Designing a minibinder against the bacterial phosphatase KdsC

The target, 3-deoxy-D-manno-octulosonate 8-phosphate phosphatase (KdsC): MPDQGTGPLGRKGASPTSGKGLKKKARRIRLLLLDVDGVLTDGRLYYDDRGREWKAFHVQDGLGIRWLLEAGIQVGLLSGRTSKAVEKRAAELKVSFWAQGVAAKDRWLLETLPVLGLTAEEVAFVGDDFPDLPLFGRVGLSVTVKDGHPYLQKRADYVTRARGGDKAVREVAELLLKAQGKWTALTARYRK

The starting binder, 63 residues long: MKENEKVEVAKGKFKAYGKEHELTIYTRLSDGILFADIYVDGKLLFSLLAAHPILEKAFKLIQ

Backbone model:
């Protein structure tokens, strides 16, 4: 059972939620909400000589997102930045929605949940840095990535083994599908 | 100038959480993809593909 960092030399702050608690939270999830930079990407900004921004997305994250959508789990992208590359990726994956240019992600969530017909407990969020932190206290399942800021890692329910932009979102997708008992059926066609 | 790649094809209003929201549907001329934008108090809340099932839920809120 995880120690919550009590005592003079106990565990460093709050630990990620352990197996049973994590599975219970993951079972309730109806929406996976994803930061983009540092989660779907490695967090680097790439500019060409005309100032156009490039982003690199991992194809395995894409298939994981498609599996979630097929399983009836909504997927939304939530970014403080605005990028045509994000719009293109969101459209090609047919994600449930995308929101860009969002300064206060926690306020955005409060405004958006009623429109989606969801409770905060039904939302999982993956973030990597301080602009994401206000959501960790509001969602049902908070996740950060292997290379996410240590402050978020101490407060997240789960820390991925994979880095942002390098299959971290795929890892979360598999976690949710397995917790909800949907993994085997969804992947069976590939084992024929 | 703004003969942009997206052209509005429909608009509506709905209430949720005590606030009035607007739904605007666009088609992108370059490939014909339909998008929908959801606004609250004039500020864009999120975008989605207009064929997405979430839009049916939002549409029930339009009066």
């Amino acid at each position: 059972m995880p120690d919550q960092g009590t005592g003079p030399l106990g565990r460093k702050g709050a630990s990620p939620t352990s197996g049973k608690g994590l599975k219970k939270k993951a079972r309730r999830i109806r929406l996976l909400l994803l930061d983009v930079d540092g989660v779907l990407t490695d967090g680097r900004l790439y500019y060409d000589d005309r100032g156009r921004e490039w982003k690199a997305f991992h194809v395995q994250d894409g298939l994981g997102i498609r599996w979630l959508l097929e399983a009836g789990i909504q997927v939304g992208l939530l970014s403080g930045r605005t990028s045509k590359a994000v719009e293109k990726r969101a459209a090609e994956l047919k994600v449930s929605f995308w929101a860009q240019g969002v300064a206060a992600k926690d306020r955005w969530l409060l405004e958006t949940l009623p429109v989606l017909g969801l409770t905060a407990e039904e939302v999982a969020f993956v973030g990597d840095d301080f602009p994401d932190l206000p959501l960790f206290g509001r969602v049902g399942l908070s996740v950060t990535v292997k290379d996410g800021h240590p402050y978020l890692q101490k407060r997240a329910d789960y820390v991925t083994r994979a880095r942002g932009g390098d299959k971290a979102v795929r890892e979360v997708a598999e976690l949710l599908l397995k917790a909800q008992g949907k993994w085997t059926a969804l992947t069976a066609r590939y084992r024929k | 100038m703004k003969e942009n790649e997206k052209v509005e094809v429909a608009k509506g209003k709905f209430k949720a959480y005590g606030k009035e929201h607007e739904l605007t549907i666009y088609t992108r001329l370059s490939d014909g993809i339909l998008f929908a934008d959801i606004y609250v108090d004039g500020k864009l809340l999120f975008s989605l593909l207009a064929a997405h099932p979430i839009l049916e839920k939002a549409f029930k809120l339009i009066q």

The site centres on a target strand carrying F97 and W98. The binder's fourth strand pairs with it through a backbone hydrogen bond between S47 and target W98. Binder F46 lies among target F97, A99, W108, T112, V115 and L116, a largely hydrophobic patch, while binder L48 also meets F97 and binder L49 rests against target A91 and K94. Around this centre, binder Y17, H52 and I54 touch target P114, S96 and L116, respectively.

All structures here are computed, and every verdict on binding comes from calculation rather than experiment. Each step mutates the best design so far, called the reference, and is compared with it.

Step 1 makes the mutation L48→V, and the result is a far better predicted binder. Valine touches target F97 just as leucine does, so the visible gains lie elsewhere. Binder A16 now meets target P114, and binder Y17 settles against target L110 and hydrogen-bonds to its backbone, although the salt bridge from binder K6 to target E87 is lost. A smaller, β-branched side chain suits a strand and may let the whole binder seat better. This design becomes the reference.

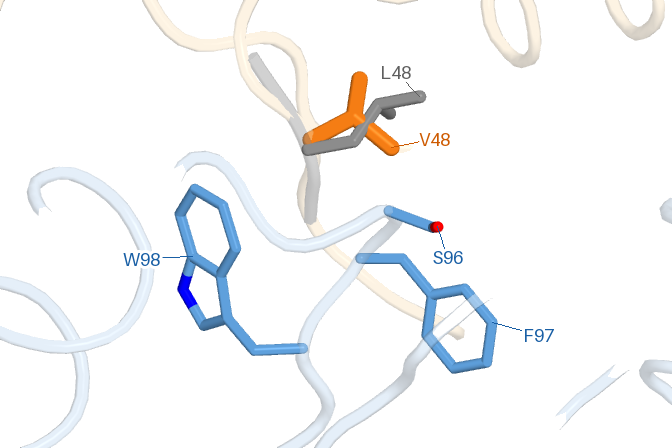
L48→V beside target S96, F97 and W98, with the old side chain in gray, the new one in orange and target residues in blue. The close-ups each come from a single predicted structure, whose polar contacts are dashed; the description keeps to bonds found in a majority of the models.

In step 2, F46→L + S47→T is predicted to bind much more weakly. F46 spans target F97, T112, V115 and L116, whereas leucine reaches only F97. Threonine preserves the backbone bond to target W98, but the binder shifts and its A16 and Y17 lose their new contacts. Removal of the broad aromatic ring is the likelier cause, though the two mutations are not tested separately.

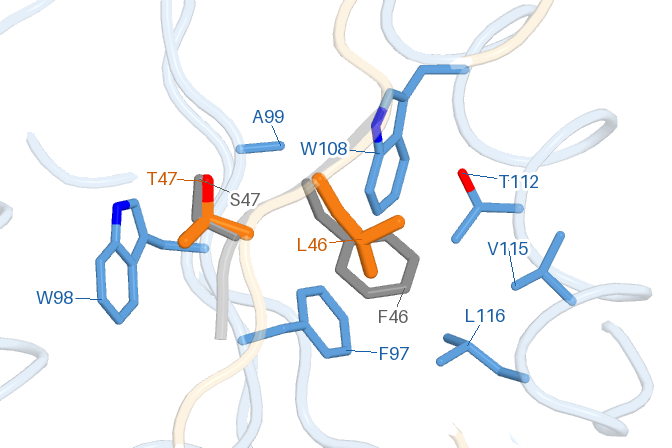
F46→L + S47→T with target F97, W98, T112, V115 and L116.

With R28→K + L45→I, step 3 leaves predicted binding essentially unchanged. On the binder's second strand, R28 forms a salt bridge with target E87 that lysine does not maintain. Isoleucine at 45 keeps the backbone hydrogen bond to target W108 and trades contact with E111 and T112 for V115. Binder S30 gains a hydrogen bond to target K84, while binder D31 approaches the like-charged E87. Gains and losses may cancel, and the reference stands.

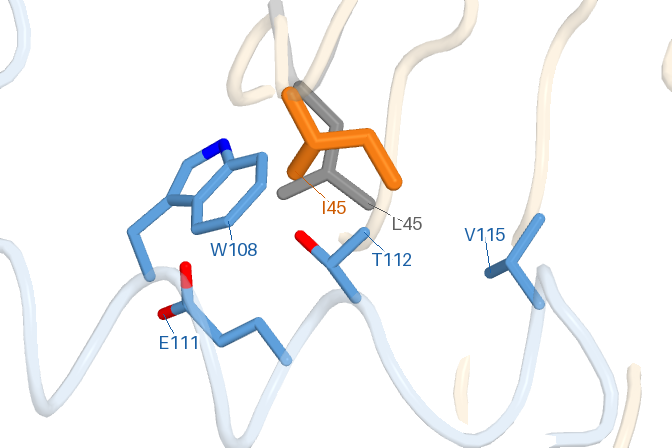
L45→I near target W108, E111, T112 and V115.

Step 4, Y17→W + V48→W, gives a far poorer predicted binder. In the loop, W17 touches target P114 and V115 but gives up tyrosine's hydrogen bond and packing with L110. W48 still meets target F97, yet the binder moves and its R28 parts from target E87. The two bulky rings may not fit the earlier seating, though neither can be blamed alone.

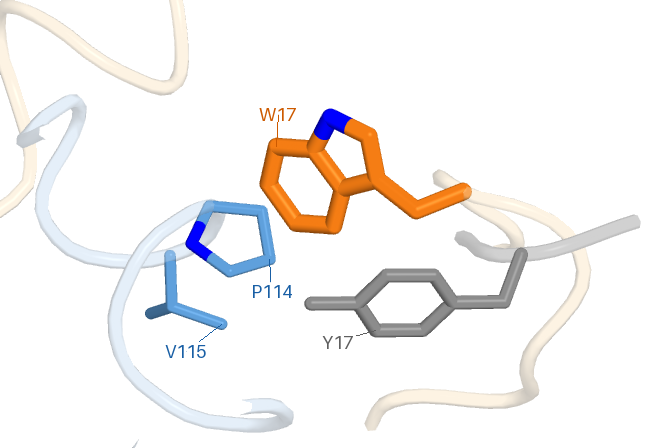
Y17→W beside target P114 and V115, with the old binder laid onto the new pose.

Step 5 brings K57→Q + L61→I to the binder's helix, and predicted binding stays about the same. Glutamine remains against target L116 but lacks lysine's hydrogen bond to that residue's backbone. Isoleucine takes over leucine's contact with target V115. The hydrogen bond thus appears dispensable when the packing survives. Neither mutation is kept.

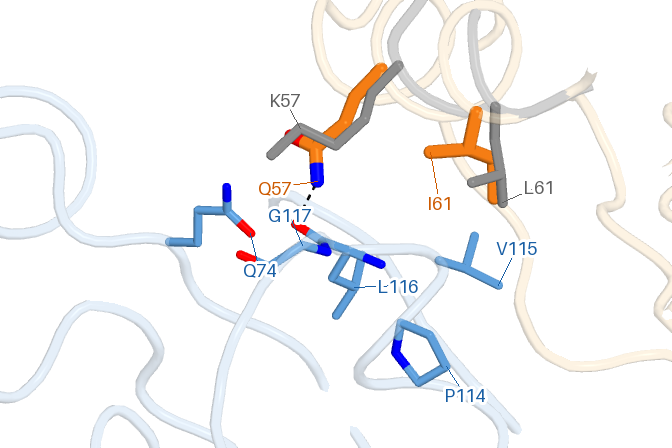
K57→Q + L61→I with target P114, V115, L116 and G117.

The pair V48→M + H52→N, in step 6, is predicted to impair binding greatly. Methionine still touches target F97, and asparagine replaces histidine's packing against target S96 with a hydrogen bond to its backbone. However, binder A16 and Y17 lose the contacts with target P114 and L110 that arrived with valine. This suggests that a longer side chain at 48 undoes the improved seating, although N52 may contribute.

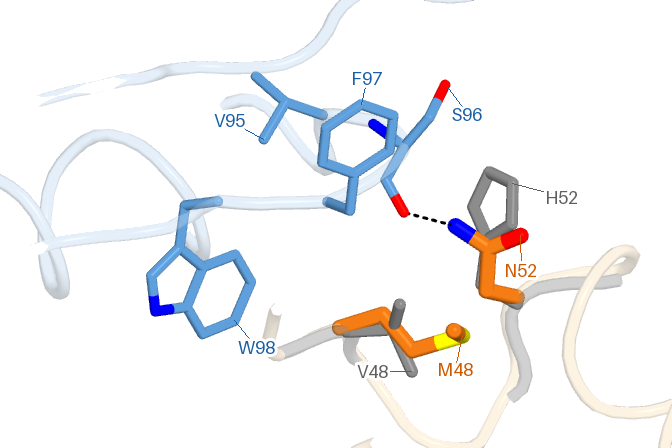
V48→M + H52→N alongside target V95, S96, F97 and W98.

Step 7 introduces F46→R alone, and predicted binding is sharply reduced. Arginine retains target F97 and L116 but not T112 or V115. The binder shifts, carrying its Y17 away from target L110 toward V115, L116 and G117. Here the damage belongs to position 46, presumably because a flexible, charged side chain is a poor substitute for a flat, nonpolar ring on a hydrophobic surface.

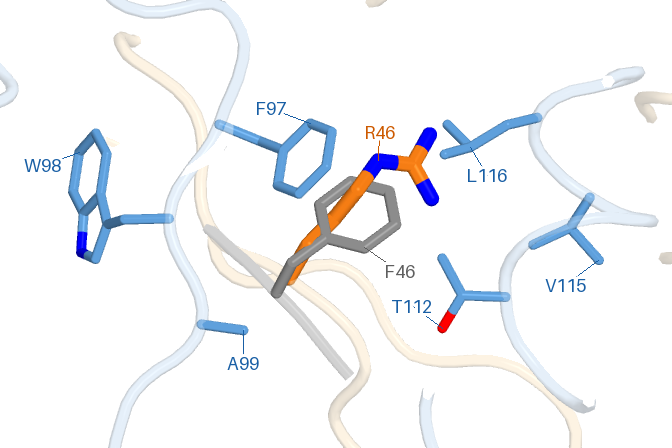
F46→R among target F97, A99, T112, V115 and L116.

In step 8, D31→V + L61→F yields a poorer predicted binder. Loop residue D31 only grazes target K84, and valine finds no lasting partner. Phenylalanine at 61 adds target P114 to the existing contact with V115, and binder F46 gains target A99. The contacts do not explain the decline, a reminder that touching more of the target need not help.

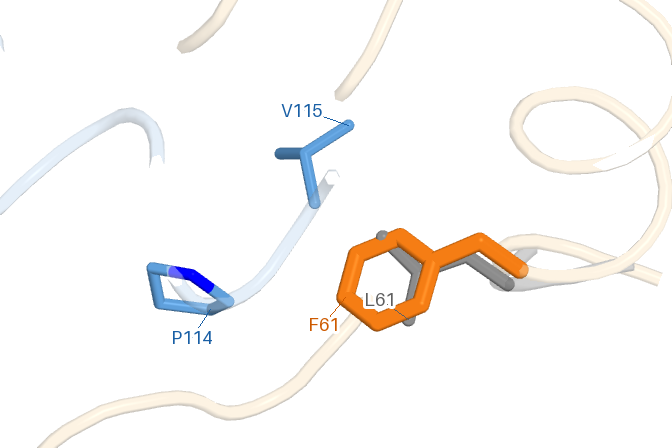
L61→F next to target P114 and V115.

Step 9 combines H52→I + K57→S, and the variant is predicted to bind more weakly. Isoleucine lies against target S96 as histidine does, but the short serine loses both the hydrogen bond and the packing with target L116. Since glutamine keeps that packing and is tolerated in step 5, its loss is a plausible cause. A nonpolar residue beside the polar S96 could also carry a cost.

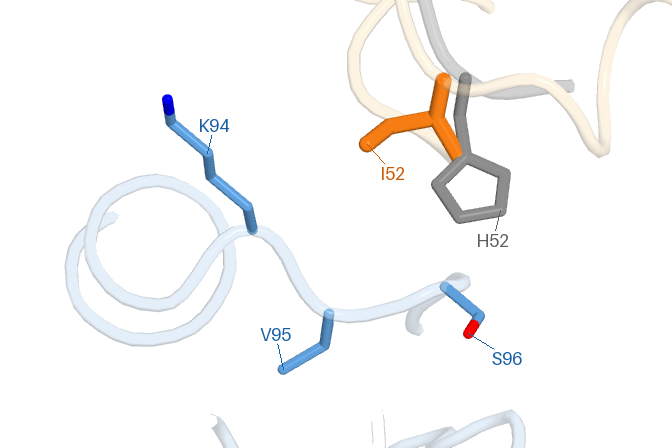
H52→I near target K94, V95 and S96.

D31→E + H52→D, in step 10, is predicted to improve binding. Where D31 merely brushes target K84, glutamate, longer by a methylene group, forms a salt bridge with target K88. Aspartate at 52 maintains the contact with target S96, while binder F46 gains target A99 and binder I54 regains target Q74. The salt bridge is an attractive explanation, but the credit belongs to the pair. Both mutations join V48 in the new reference.

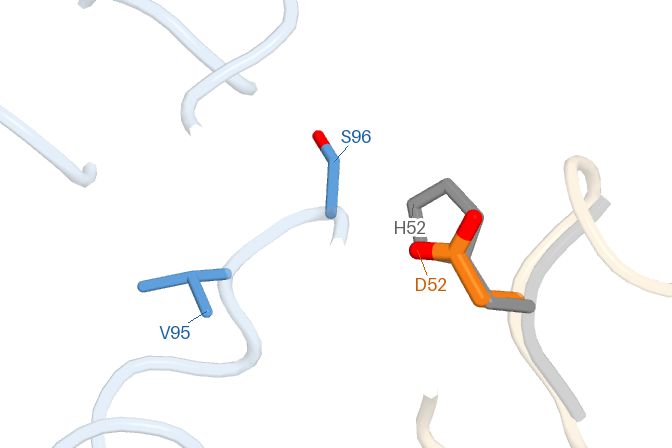
H52→D beside target V95 and S96.

Step 11 makes F35→Y + F46→A, and predicted binding is reduced. On the binder's third strand, tyrosine covers target E87, A91 and W98 just as phenylalanine does. Alanine at 46 keeps only target F97, giving up A99, T112, V115 and L116. As in steps 2 and 7, the missing ring at 46 is the probable cause, though an effect of the added hydroxyl at 35 cannot be excluded.

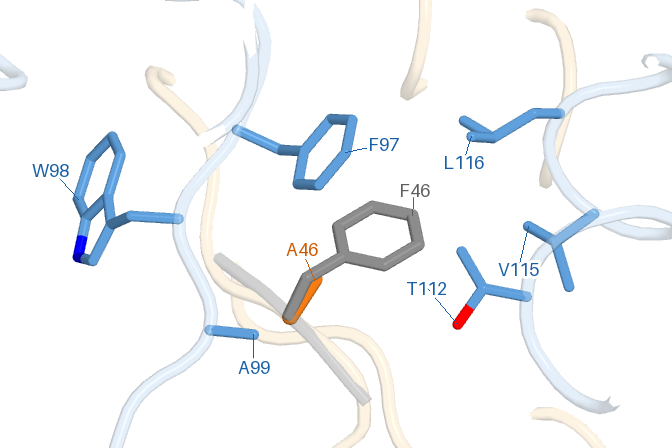
F46→A with target F97, A99, T112, V115 and L116.

After I54→M in step 12, predicted binding is about level with the reference. From the helix, isoleucine touches target Q74, S96 and L116, whereas methionine touches only L116, and binder D52 also leaves target S96. The hydrophobic contact with L116 may be the part that matters, with the polar neighbours contributing little. The reference retains I54.

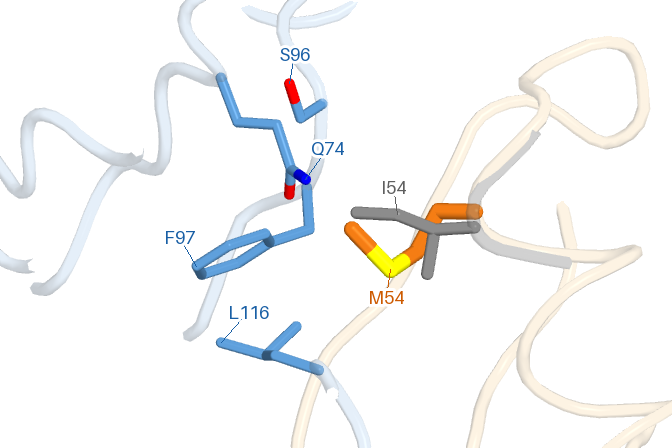
I54→M among target Q74, S96, F97 and L116.

Step 13, S47→L + K57→Y, produces a poorer predicted binder. Leucine preserves the strand pairing with target W98, which uses backbone atoms. Tyrosine spreads over target V115, L116 and G117 but lacks lysine's hydrogen bond. Meanwhile binder F14 and L23 lose target V115, and binder V48 loses target F97. One or both larger side chains may gain contact at the expense of existing hydrophobic packing.

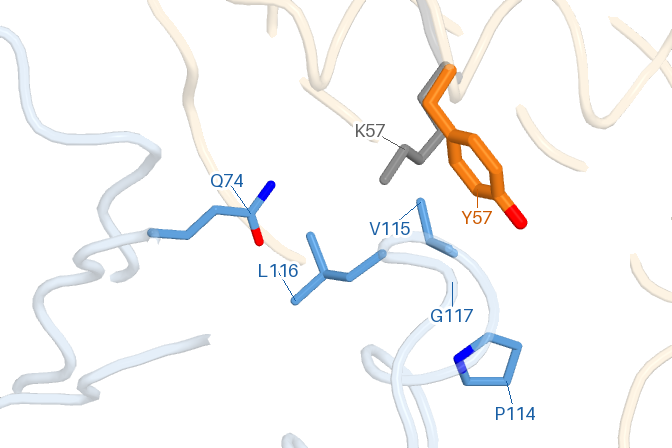
K57→Y near target V115, L116 and G117.

The mutation K57→R, in step 14, makes no appreciable difference to predicted binding. Arginine reproduces both the packing against target L116 and the hydrogen bond to its backbone. Each residue offers a long aliphatic stem ending in a positively charged donor, which probably makes them interchangeable here. K57 stays in the reference.

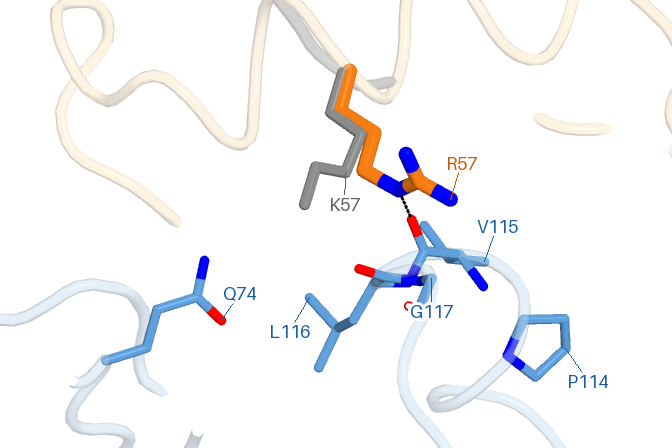
K57→R with target Q74, V115, L116 and G117.

In step 15, Y17→I + S47→M is predicted to impair binding. Isoleucine makes no lasting contact, so the loop forfeits tyrosine's packing against target L110 and P114 and its hydrogen bond to the L110 backbone. Methionine keeps serine's contacts with target W98. Losing tyrosine is a likely cause, but as in step 13 a larger residue at 47 accompanies the separation of binder F14 from target V115, so both mutations may matter.

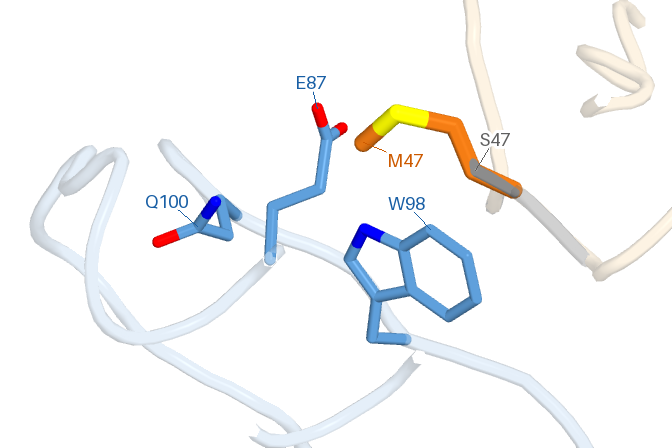
S47→M beside target E87, W98 and Q100.

Step 16 makes L49→A, and the design is predicted to bind more weakly. Leucine reaches from the fourth strand to target A91 and K94, while alanine only skims target W98. Binder F14 also loses target V115. This single mutation suggests that position 49 needs enough nonpolar length to meet the methyl group of A91 and the aliphatic stem of K94.

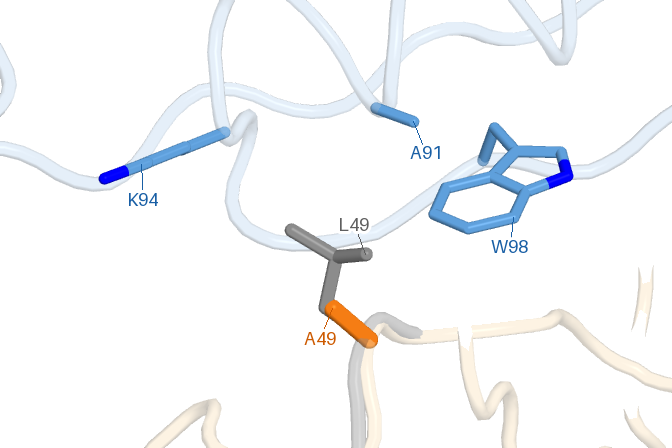
L49→A with target A91, K94 and W98.

The best design overall is the reference from step 10. It carries D31→E + L48→V + H52→D and is a far better predicted binder than the start, with a confidently modelled interface.

Its sequence: MKENEKVEVAKGKFKAYGKEHELTIYTRLSEGILFADIYVDGKLLFSVLAADPILEKAFKLIQ

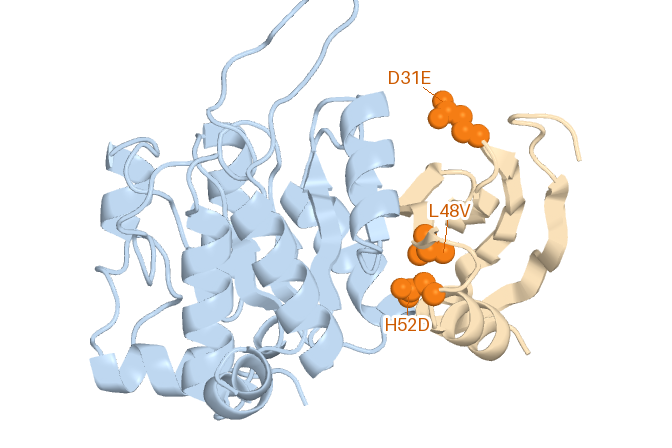
The whole final complex, with the target in pale blue, the binder in pale orange and the side chains changed by D31→E + L48→V + H52→D as orange spheres.

Against this target, the predictions favor a binder strand that pairs with the backbone of W98 and carries nonpolar side chains of well-matched size. That means phenylalanine at 46 to span target F97, A99, T112, V115 and L116, a compact valine at 48 against F97, and leucine at 49 to reach A91 and K94. Serine is the best-supported choice at 47, although its replacements are tested only alongside other mutations.

Around that strand, the models favor tyrosine at binder position 17 for target L110 and P114, and the acidic pair E31 and D52, with E31 bridging to target K88. The binder's helix is more tolerant, accepting methionine at 54, arginine or glutamine at 57 and isoleucine at 61, all of which keep contact with target L116 or V115. The predictions argue against a small or charged residue at 46 and against shortening 49. Less certainly, because the evidence comes from paired mutations, they also disfavor methionine or tryptophan at 48, bulk at 47, replacement of Y17, serine at 57 and aromatic rings at 57 or 61.